Interviewer: The target is Glcg protein, with this sequence: MENTIKTRALTHKGTMKMLEAAIAEAEKIGQPQCIVIVDASGELLAEVRMSGAKFLSRKSARSKALTASSIGAPTTNIPEAVRPFIASATGGDVTGLPGGLPIISESTLLGGIGVGSGSGNQDIAVAKAALAAIGAETDFA

The starting binder is: SSEFDDDGSGGVSKAEAARLAAEMMEEFEAEYPDEPSKDEIAAELQEVFNKMIEHAEEFPSPEQFKRFQKAMMDQIMRHIRSRN

Backbone model:
């Protein structure tokens, strides 16, 4: 293996664009959210707690972002039977709750976005709005 | 064929999942020879991987299974290191 690799990373401008689109969608739905965006290493890039969002929603959104970035897939791709064992082993940092989506652009995993805590469908819709804003993939197998 | 553990639902076979788990355990041992919490991390990894093997067919590909394993290794190490 070479000593270095070339990679792509989400910039703060892209991150802010995602946040703005997520906030706009959450406002349109009428459901204040916590929105967390992490890079491909799981490090925080940005987060917001919208006015009126529940205080525990931030931890949930963070776990969803971290999980989606780590597995490169929606958080709901974790098989249900595995979820309790993973949650125990990771102290709750890995979650199968809906609302975590990977940030994939041009076949590269750039990180993850996590949204909490509306309904699962609301959380996913807000996350997809953020992904669409930067032209990232919004449909996952 | 009826001789395989795989029930034919698609996804990863249990035999392939077991092979991938053994490879990831070898990689962990080689990459982190001096890890202070090595035994504890290895025990947690084995427990999670055994459960993943039980449900191997729910993973759509060997690539997804391996990515999941890597994610679990990273997060389990992070968690155990943070409390030790």
């Amino acid at each position: 293996m070479e000593n270095t690799i070339k990679t792509r990373a989400l910039t703060h401008k892209g991150t802010m664009k995602m946040l703005e689109a997520a906030i706009a969608e959450a406002e349109k739905i009428g459901q204040p959210q916590c929105i967390v965006i992490v890079d491909a290493s799981g490090e925080l890039l940005a987060e917001v707690r919208m006015s009126g969002a529940k205080f525990l929603s931030r931890k949930s959104a963070r776990s969803k972002a971290l999980t989606a970035s780590s597995i490169g897939a929606p958080t709901t791709n974790i098989p249900e039977a595995v979820r309790p064992f993973i949650a125990s082993a990771t102290g709750g940092d890995v979650t199968g709750l809906p609302g975590g989506l990977p940030i994939i652009s041009e076949s590269t995993l750039l990180g993850g976005i996590g949204v909490g805590s509306g309904s699962g469908n609301q959380d996913i819709a807000v996350a997809k709005a953020a992904l669409a804003a930067i032209g990232a993939e919004t449909d996952f197998a | 064929s009826s001789e395989f553990d795989d029930d034919g639902s698609g996804g990863v076979s249990k035999a392939e999942a077991a092979r991938l788990a053994a490879e990831m355990m070898e990689e962990f041992e080689a990459e982190y020879p001096d890890e202070p919490s090595k035994d504890e991390i290895a025990a947690e990894l084995q427990e999670v991987f055994n459960k993943m093997i039980e449900h191997a067919e729910e993973f759509p590909s060997p690539e997804q299974f391996k990515r999941f394993q890597k994610a679990m290794m990273d997060q389990i190490m992070r968690h155990i290191r943070s409390r030790n």

Designer: All the structures and outcomes here are computed predictions, and none has been measured experimentally.

Interviewer: If the binder carried leucine in place of Ala71, which sits in its third helix against target Ser70, would binding get stronger?

Designer: Yes, it is predicted to, and this variant becomes the parent sequence for further mutations. Leucine keeps target Ser70 and also reaches Leu66, Thr67 and Val94, probably filling space that alanine leaves empty.

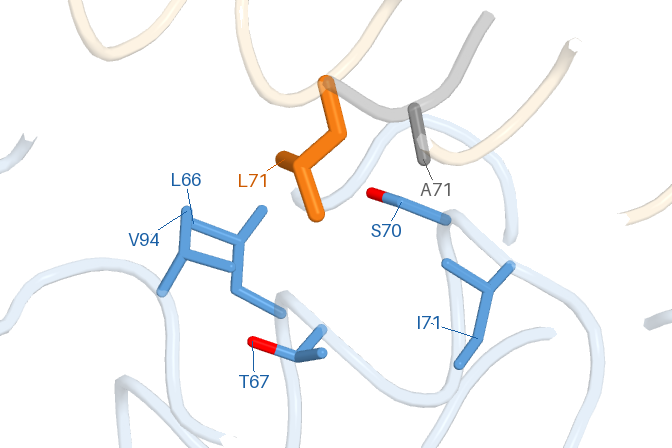
Leucine (orange) in place of binder Ala71 (gray), with target Leu66, Thr67, Ser70, Ile71 and Val94 in blue. The close-ups each come from a single predicted structure, whose polar contacts are dashed; the text counts only contacts that most of the models share.

Interviewer: Next door, binder Met72 touches target Ile86, Thr90 and Val94. With arginine in its place, is binding stronger or weaker?

Designer: Much weaker, by prediction. No reliable bound arrangement emerges, so the new contacts are unknown. Burying a charge in this largely nonpolar patch is probably costly.

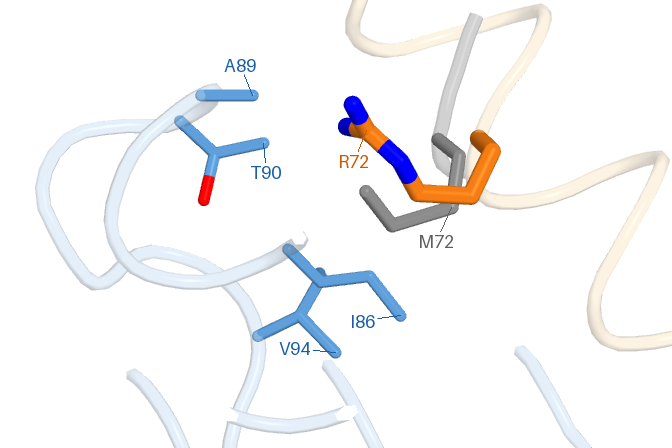
Arginine in place of binder Met72, with target Ile86, Ala89, Thr90 and Val94.

Interviewer: Gln64, in the binder's third helix, only grazes target Ile71, Gly72, Ala73 and Asn77. Before I order isoleucine in its place, does it hurt binding?

Designer: No, it is predicted to help greatly, and it joins Leu71 in the parent sequence. Isoleucine settles against target Ala73, suggesting that a compact nonpolar group suits this loop better than a flexible amide.

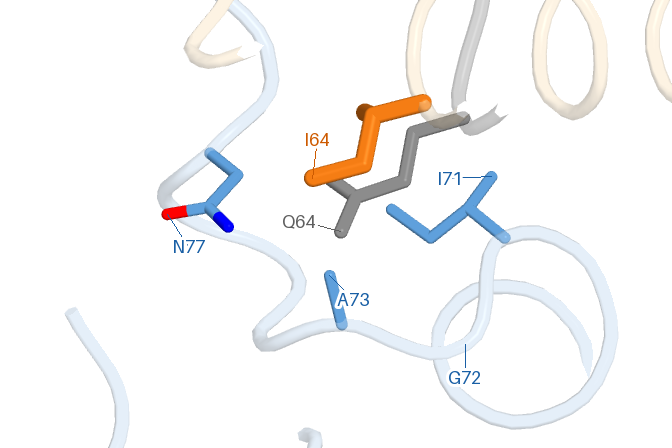
Isoleucine in place of binder Gln64, with target Ile71, Gly72, Ala73 and Asn77.

Interviewer: Binder Leu71 now meets target Thr67, Ser70 and Val94. Will the target be bound less tightly with alanine back in its place?

Designer: Yes, far less tightly in the model, so leucine stays. Alanine only brushes target Ser70, Ile71 and Val94. Binder Ile64 also loses target Ala73, and binder Arg67 shifts its hydrogen bond from the backbone of target Ser70 to that of Ile71. Leucine seems to help seat the whole helix.

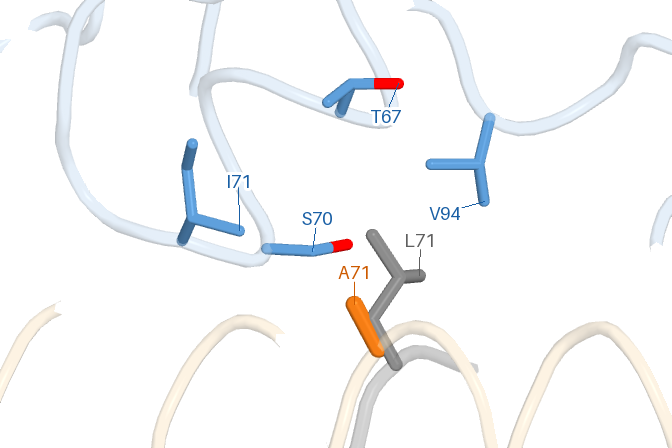
Alanine in place of binder Leu71, with target Thr67, Ser70, Ile71 and Val94.

Interviewer: Would glutamine in place of Pro60, a binder loop residue touching target Asn77, strengthen binding?

Designer: No, it is expected to weaken instead. Glutamine still meets target Asn77, but binder His55 loses target Val82. Proline's rigidity may hold the neighbouring residues in position.

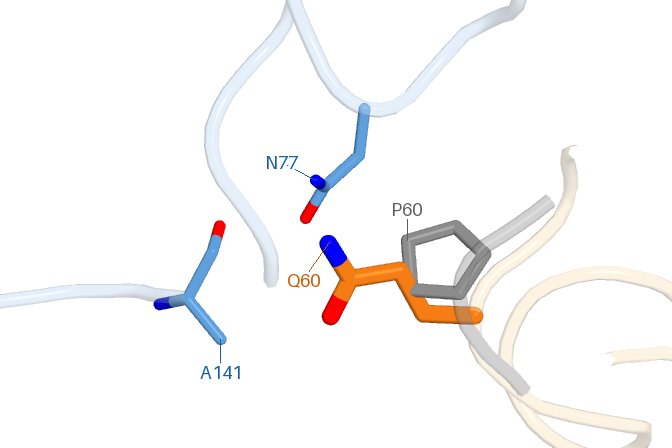
Glutamine in place of binder Pro60, with target Asn77 and Ala141.

Interviewer: His55, in the binder's second helix, rests on target Ala81 and Val82. Pick the word for phenylalanine in its place: stronger or weaker?

Designer: Neither; predicted binding is about equal, and histidine stays. Phenylalanine touches the same residues, so either ring apparently serves.

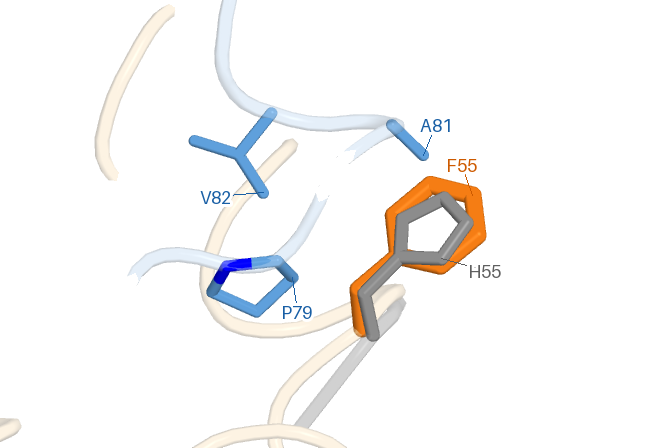
Phenylalanine in place of binder His55, with target Pro79, Ala81 and Val82.

Interviewer: In the same helix, binder Glu58 lies against target Pro79. Before tryptophan in its place goes on the order sheet, does it hurt?

Designer: Yes, predicted binding suffers badly. The binder can no longer be placed with confidence, so there are no contacts to interpret. The large ring may be hard to accommodate.

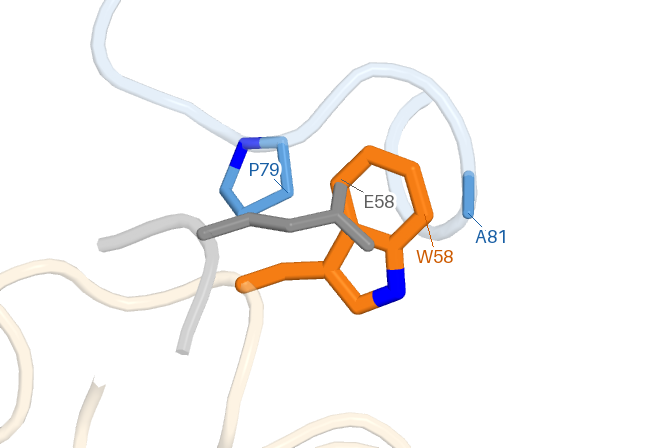
Tryptophan in place of binder Glu58, with target Pro79 and Ala81.

Interviewer: His79, in the binder's third helix, contacts target Ala89 and Thr90. Will the target be held less tightly with threonine in its place?

Designer: Yes, less tightly, according to the prediction. Threonine only skims those residues and is probably too short to rest against them.

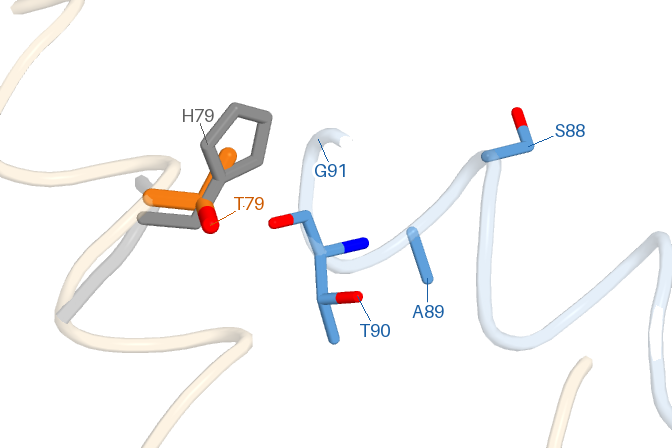
Threonine in place of binder His79, with target Ser88, Ala89, Thr90 and Gly91.

Interviewer: If the binder's second helix carried aspartate in place of Glu44, which touches target Ala89, would binding get stronger?

Designer: No, computed binding stays about the same, and glutamate remains. Aspartate makes no lasting contact with the target, suggesting that this one contributes little.

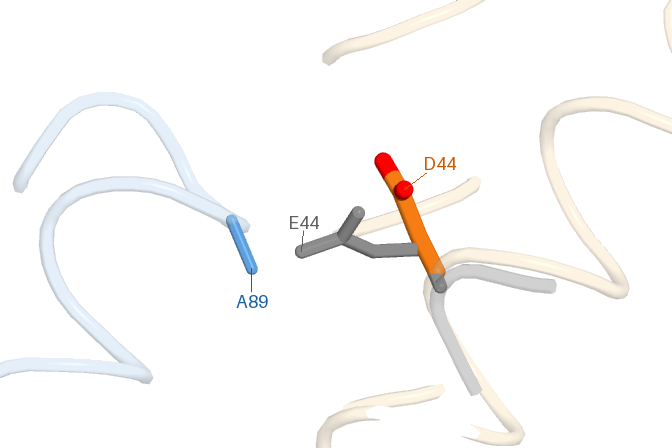
Aspartate in place of binder Glu44, with target Ala89.

Interviewer: Back to binder His79, against target Ala89 and Thr90. With serine in its place, stronger or weaker?

Designer: Far weaker, as modelled. Serine loses target Thr90 and scarcely reaches Ala89. It is smaller still than threonine, which fits a need for reach here.

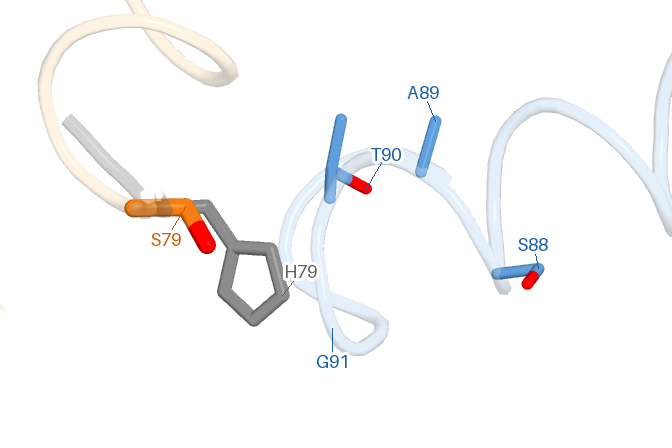
Serine in place of binder His79, with target Ser88, Ala89, Thr90 and Gly91.

Interviewer: Before I order aspartate in place of binder Glu58, the neighbour of target Pro79, does it hurt binding?

Designer: No, it is predicted to be essentially neutral, and the parent sequence is unchanged. Aspartate keeps both the charge and the contact with target Pro79, so a shorter acid seems sufficient.

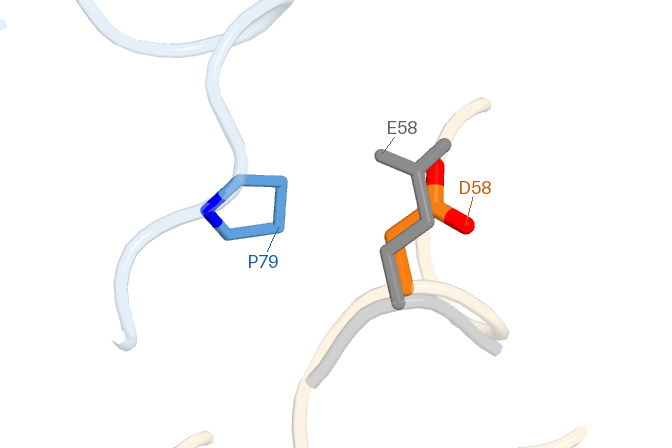
Aspartate in place of binder Glu58, with target Pro79.

Interviewer: At that same contact with target Pro79, will phenylalanine in place of binder Glu58 loosen binding?

Designer: Yes, predicted binding is looser. Phenylalanine still touches the proline, so the contacts don't explain it. Taken together, the variants here suggest that acids suit this position better than bulky aromatics.

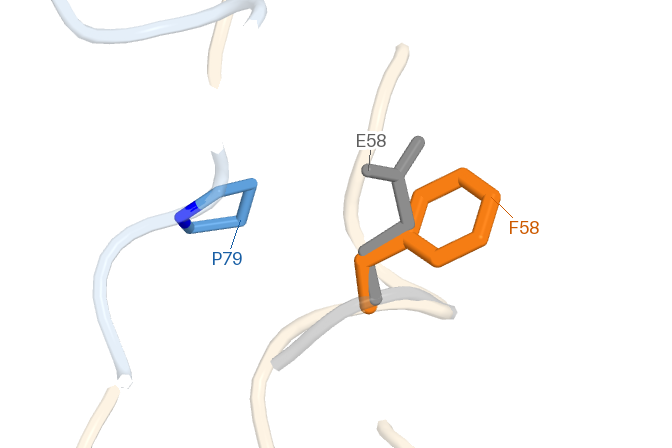
Phenylalanine in place of binder Glu58, with target Pro79.

Interviewer: Would binding get stronger with proline in place of binder Met72, which lies against target Ile86, Thr90 and Val94?

Designer: No, it is predicted to weaken sharply, with no trustworthy model of the complex. Proline lacks methionine's reach and cannot donate a backbone hydrogen bond, so it probably also distorts the third helix.

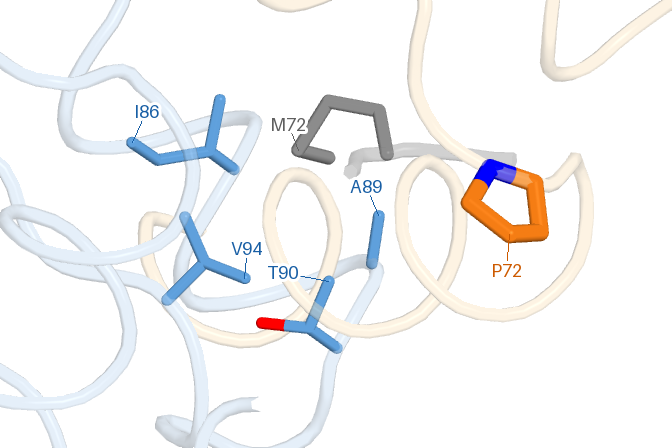
Proline in place of binder Met72, overlaid on the parent sequence's pose, with target Ile86, Ala89, Thr90 and Val94.

Interviewer: Take histidine in place of binder Leu71, which contacts target Thr67, Ser70 and Val94. Stronger or weaker?

Designer: Much weaker in the prediction, even though histidine touches target Leu66, Ser70 and Val94 and forms a hydrogen bond to Ser70. That bond probably cannot repay the cost of stripping water from a polar ring and losing leucine's fit.

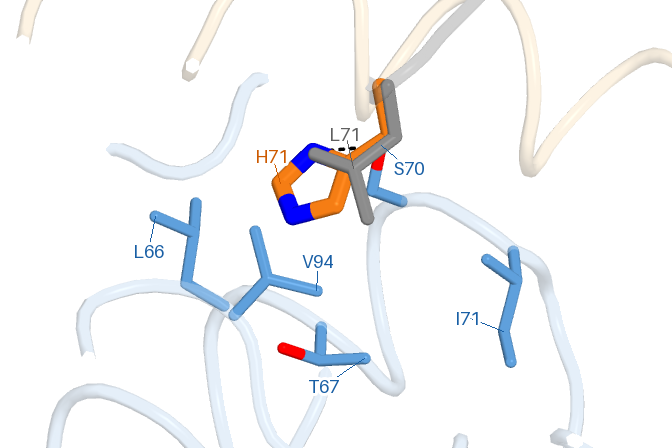
Histidine in place of binder Leu71, with target Leu66, Thr67, Ser70, Ile71 and Val94.

Interviewer: Phe68, in the binder's third helix, sits among target Ile71, Ile78 and Ile86. Before I order leucine in its place, does it hurt?

Designer: No, it actually improves predicted binding, and it enters the parent sequence. Leucine keeps target Ile71 and Ile78 but gives up Ile86, so the contacts alone don't account for the gain. A smaller aliphatic side chain may fit among the isoleucines with less strain.

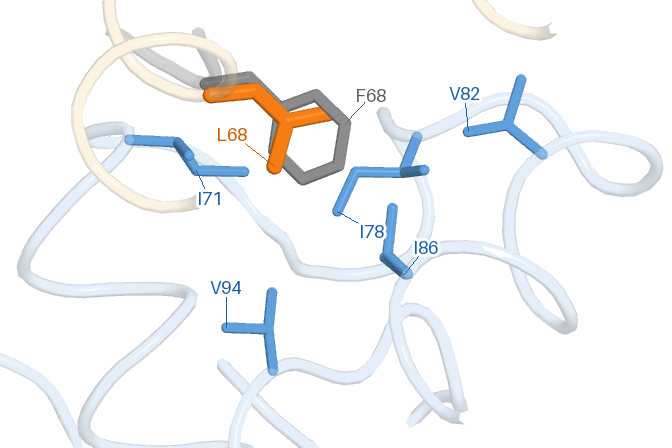
Leucine in place of binder Phe68, with target Ile71, Ile78, Val82, Ile86 and Val94.

Interviewer: Lys51, in the binder's second helix, runs along target Ala81, Val82 and Phe85. Will the target be bound less tightly with arginine in its place?

Designer: No, about equally tightly in the model, and lysine stays. Arginine retains only target Phe85, so a long side chain against that ring may be enough.

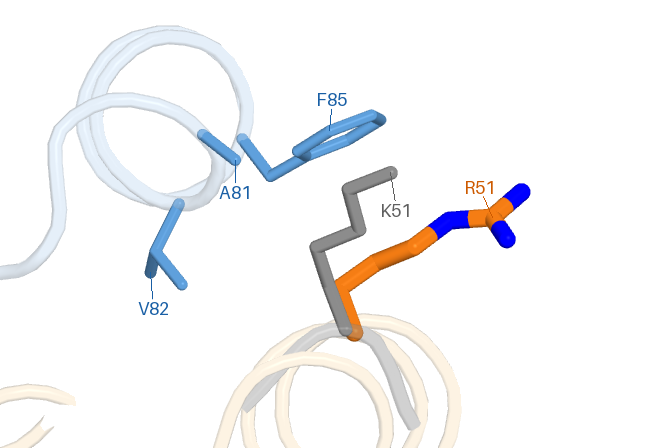
Arginine in place of binder Lys51, with target Ala81, Val82 and Phe85.

Interviewer: If the binder carried methionine in place of Phe59, a loop residue touching target Pro79 and Val82, would binding strengthen?

Designer: No, it is expected to weaken greatly. Methionine keeps target Pro79 but loses Val82, and binder Arg67 loses its hydrogen bond to the backbone of target Ser70. Binder Glu44 and His79 pick up target Ala89 and Gly91, respectively, without making up the loss. The rigid ring may brace the binder's orientation.

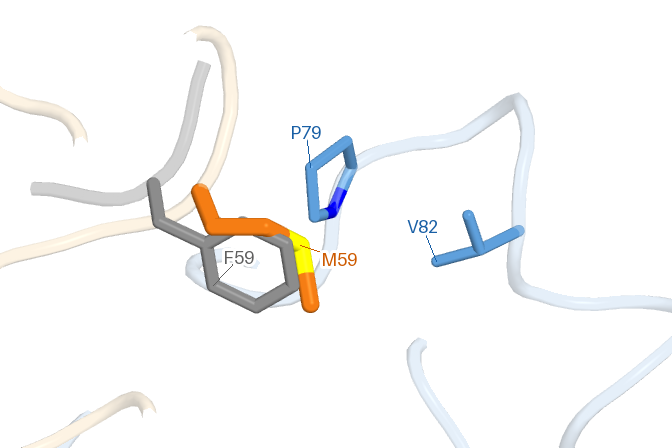
Methionine in place of binder Phe59, with target Pro79 and Val82.

Interviewer: Binder His79 now rests on target Thr90. With arginine in its place, is binding stronger or weaker?

Designer: Neither; the predictions are about equal, so histidine stays. Arginine touches target Ala89 and Thr90 and forms a hydrogen bond to the Ala89 backbone. Binder Leu68 gains target Ile86, while binder Lys51 loses target Val82. Arginine apparently supplies the reach that threonine and serine lack, with no net gain over histidine.

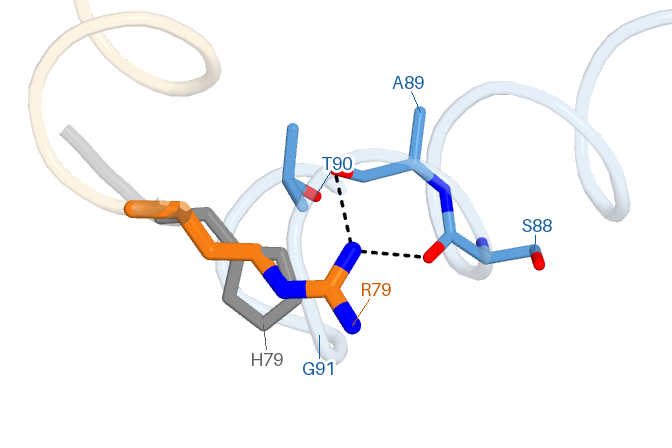
Arginine in place of binder His79, with target Ser88, Ala89, Thr90 and Gly91.

Interviewer: Which design comes out best overall?

Designer: The binder with isoleucine in place of Gln64, leucine in place of Phe68 and leucine in place of Ala71. Its interface is confidently modelled, and it is predicted to bind far better than the starting design. Its sequence is: SSEFDDDGSGGVSKAEAARLAAEMMEEFEAEYPDEPSKDEIAAELQEVFNKMIEHAEEFPSPEIFKRLQKLMMDQIMRHIRSRN

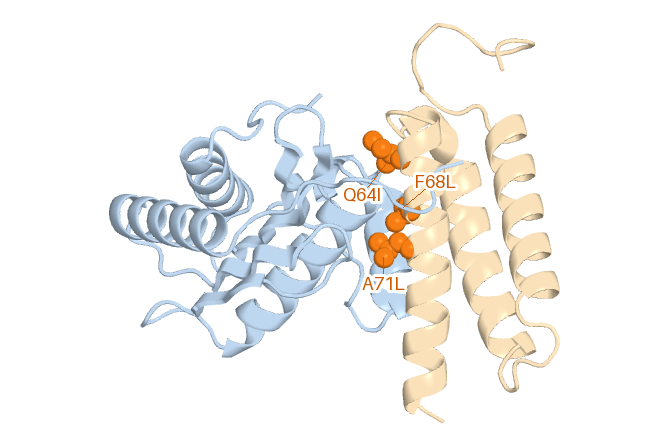
The final complex, with the target pale blue, the binder pale orange, and binder Ile64, Leu68 and Leu71 as orange spheres.

Interviewer: So what does this target want from a binder?

Designer: The predictions favor a well-fitted nonpolar face on the binder's third helix. That means isoleucine at 64 against target Ala73, leucine at 68 against target Ile71 and Ile78, leucine at 71 against target Thr67, Ser70 and Val94, and methionine at 72 against target Ile86, Thr90 and Val94.

Around that face, they favor keeping binder Phe59 and Pro60 in the loop, an acid at 58, and a side chain with reach, such as histidine or arginine, at 79. Binder positions 44, 51 and 55 tolerate the similarly shaped replacements tried.

They argue against arginine or proline at binder position 72, alanine or histidine at 71, bulky aromatics at 58 and short side chains at 79. Shape and chemical fit seem to matter more than simply adding contacts or hydrogen bonds.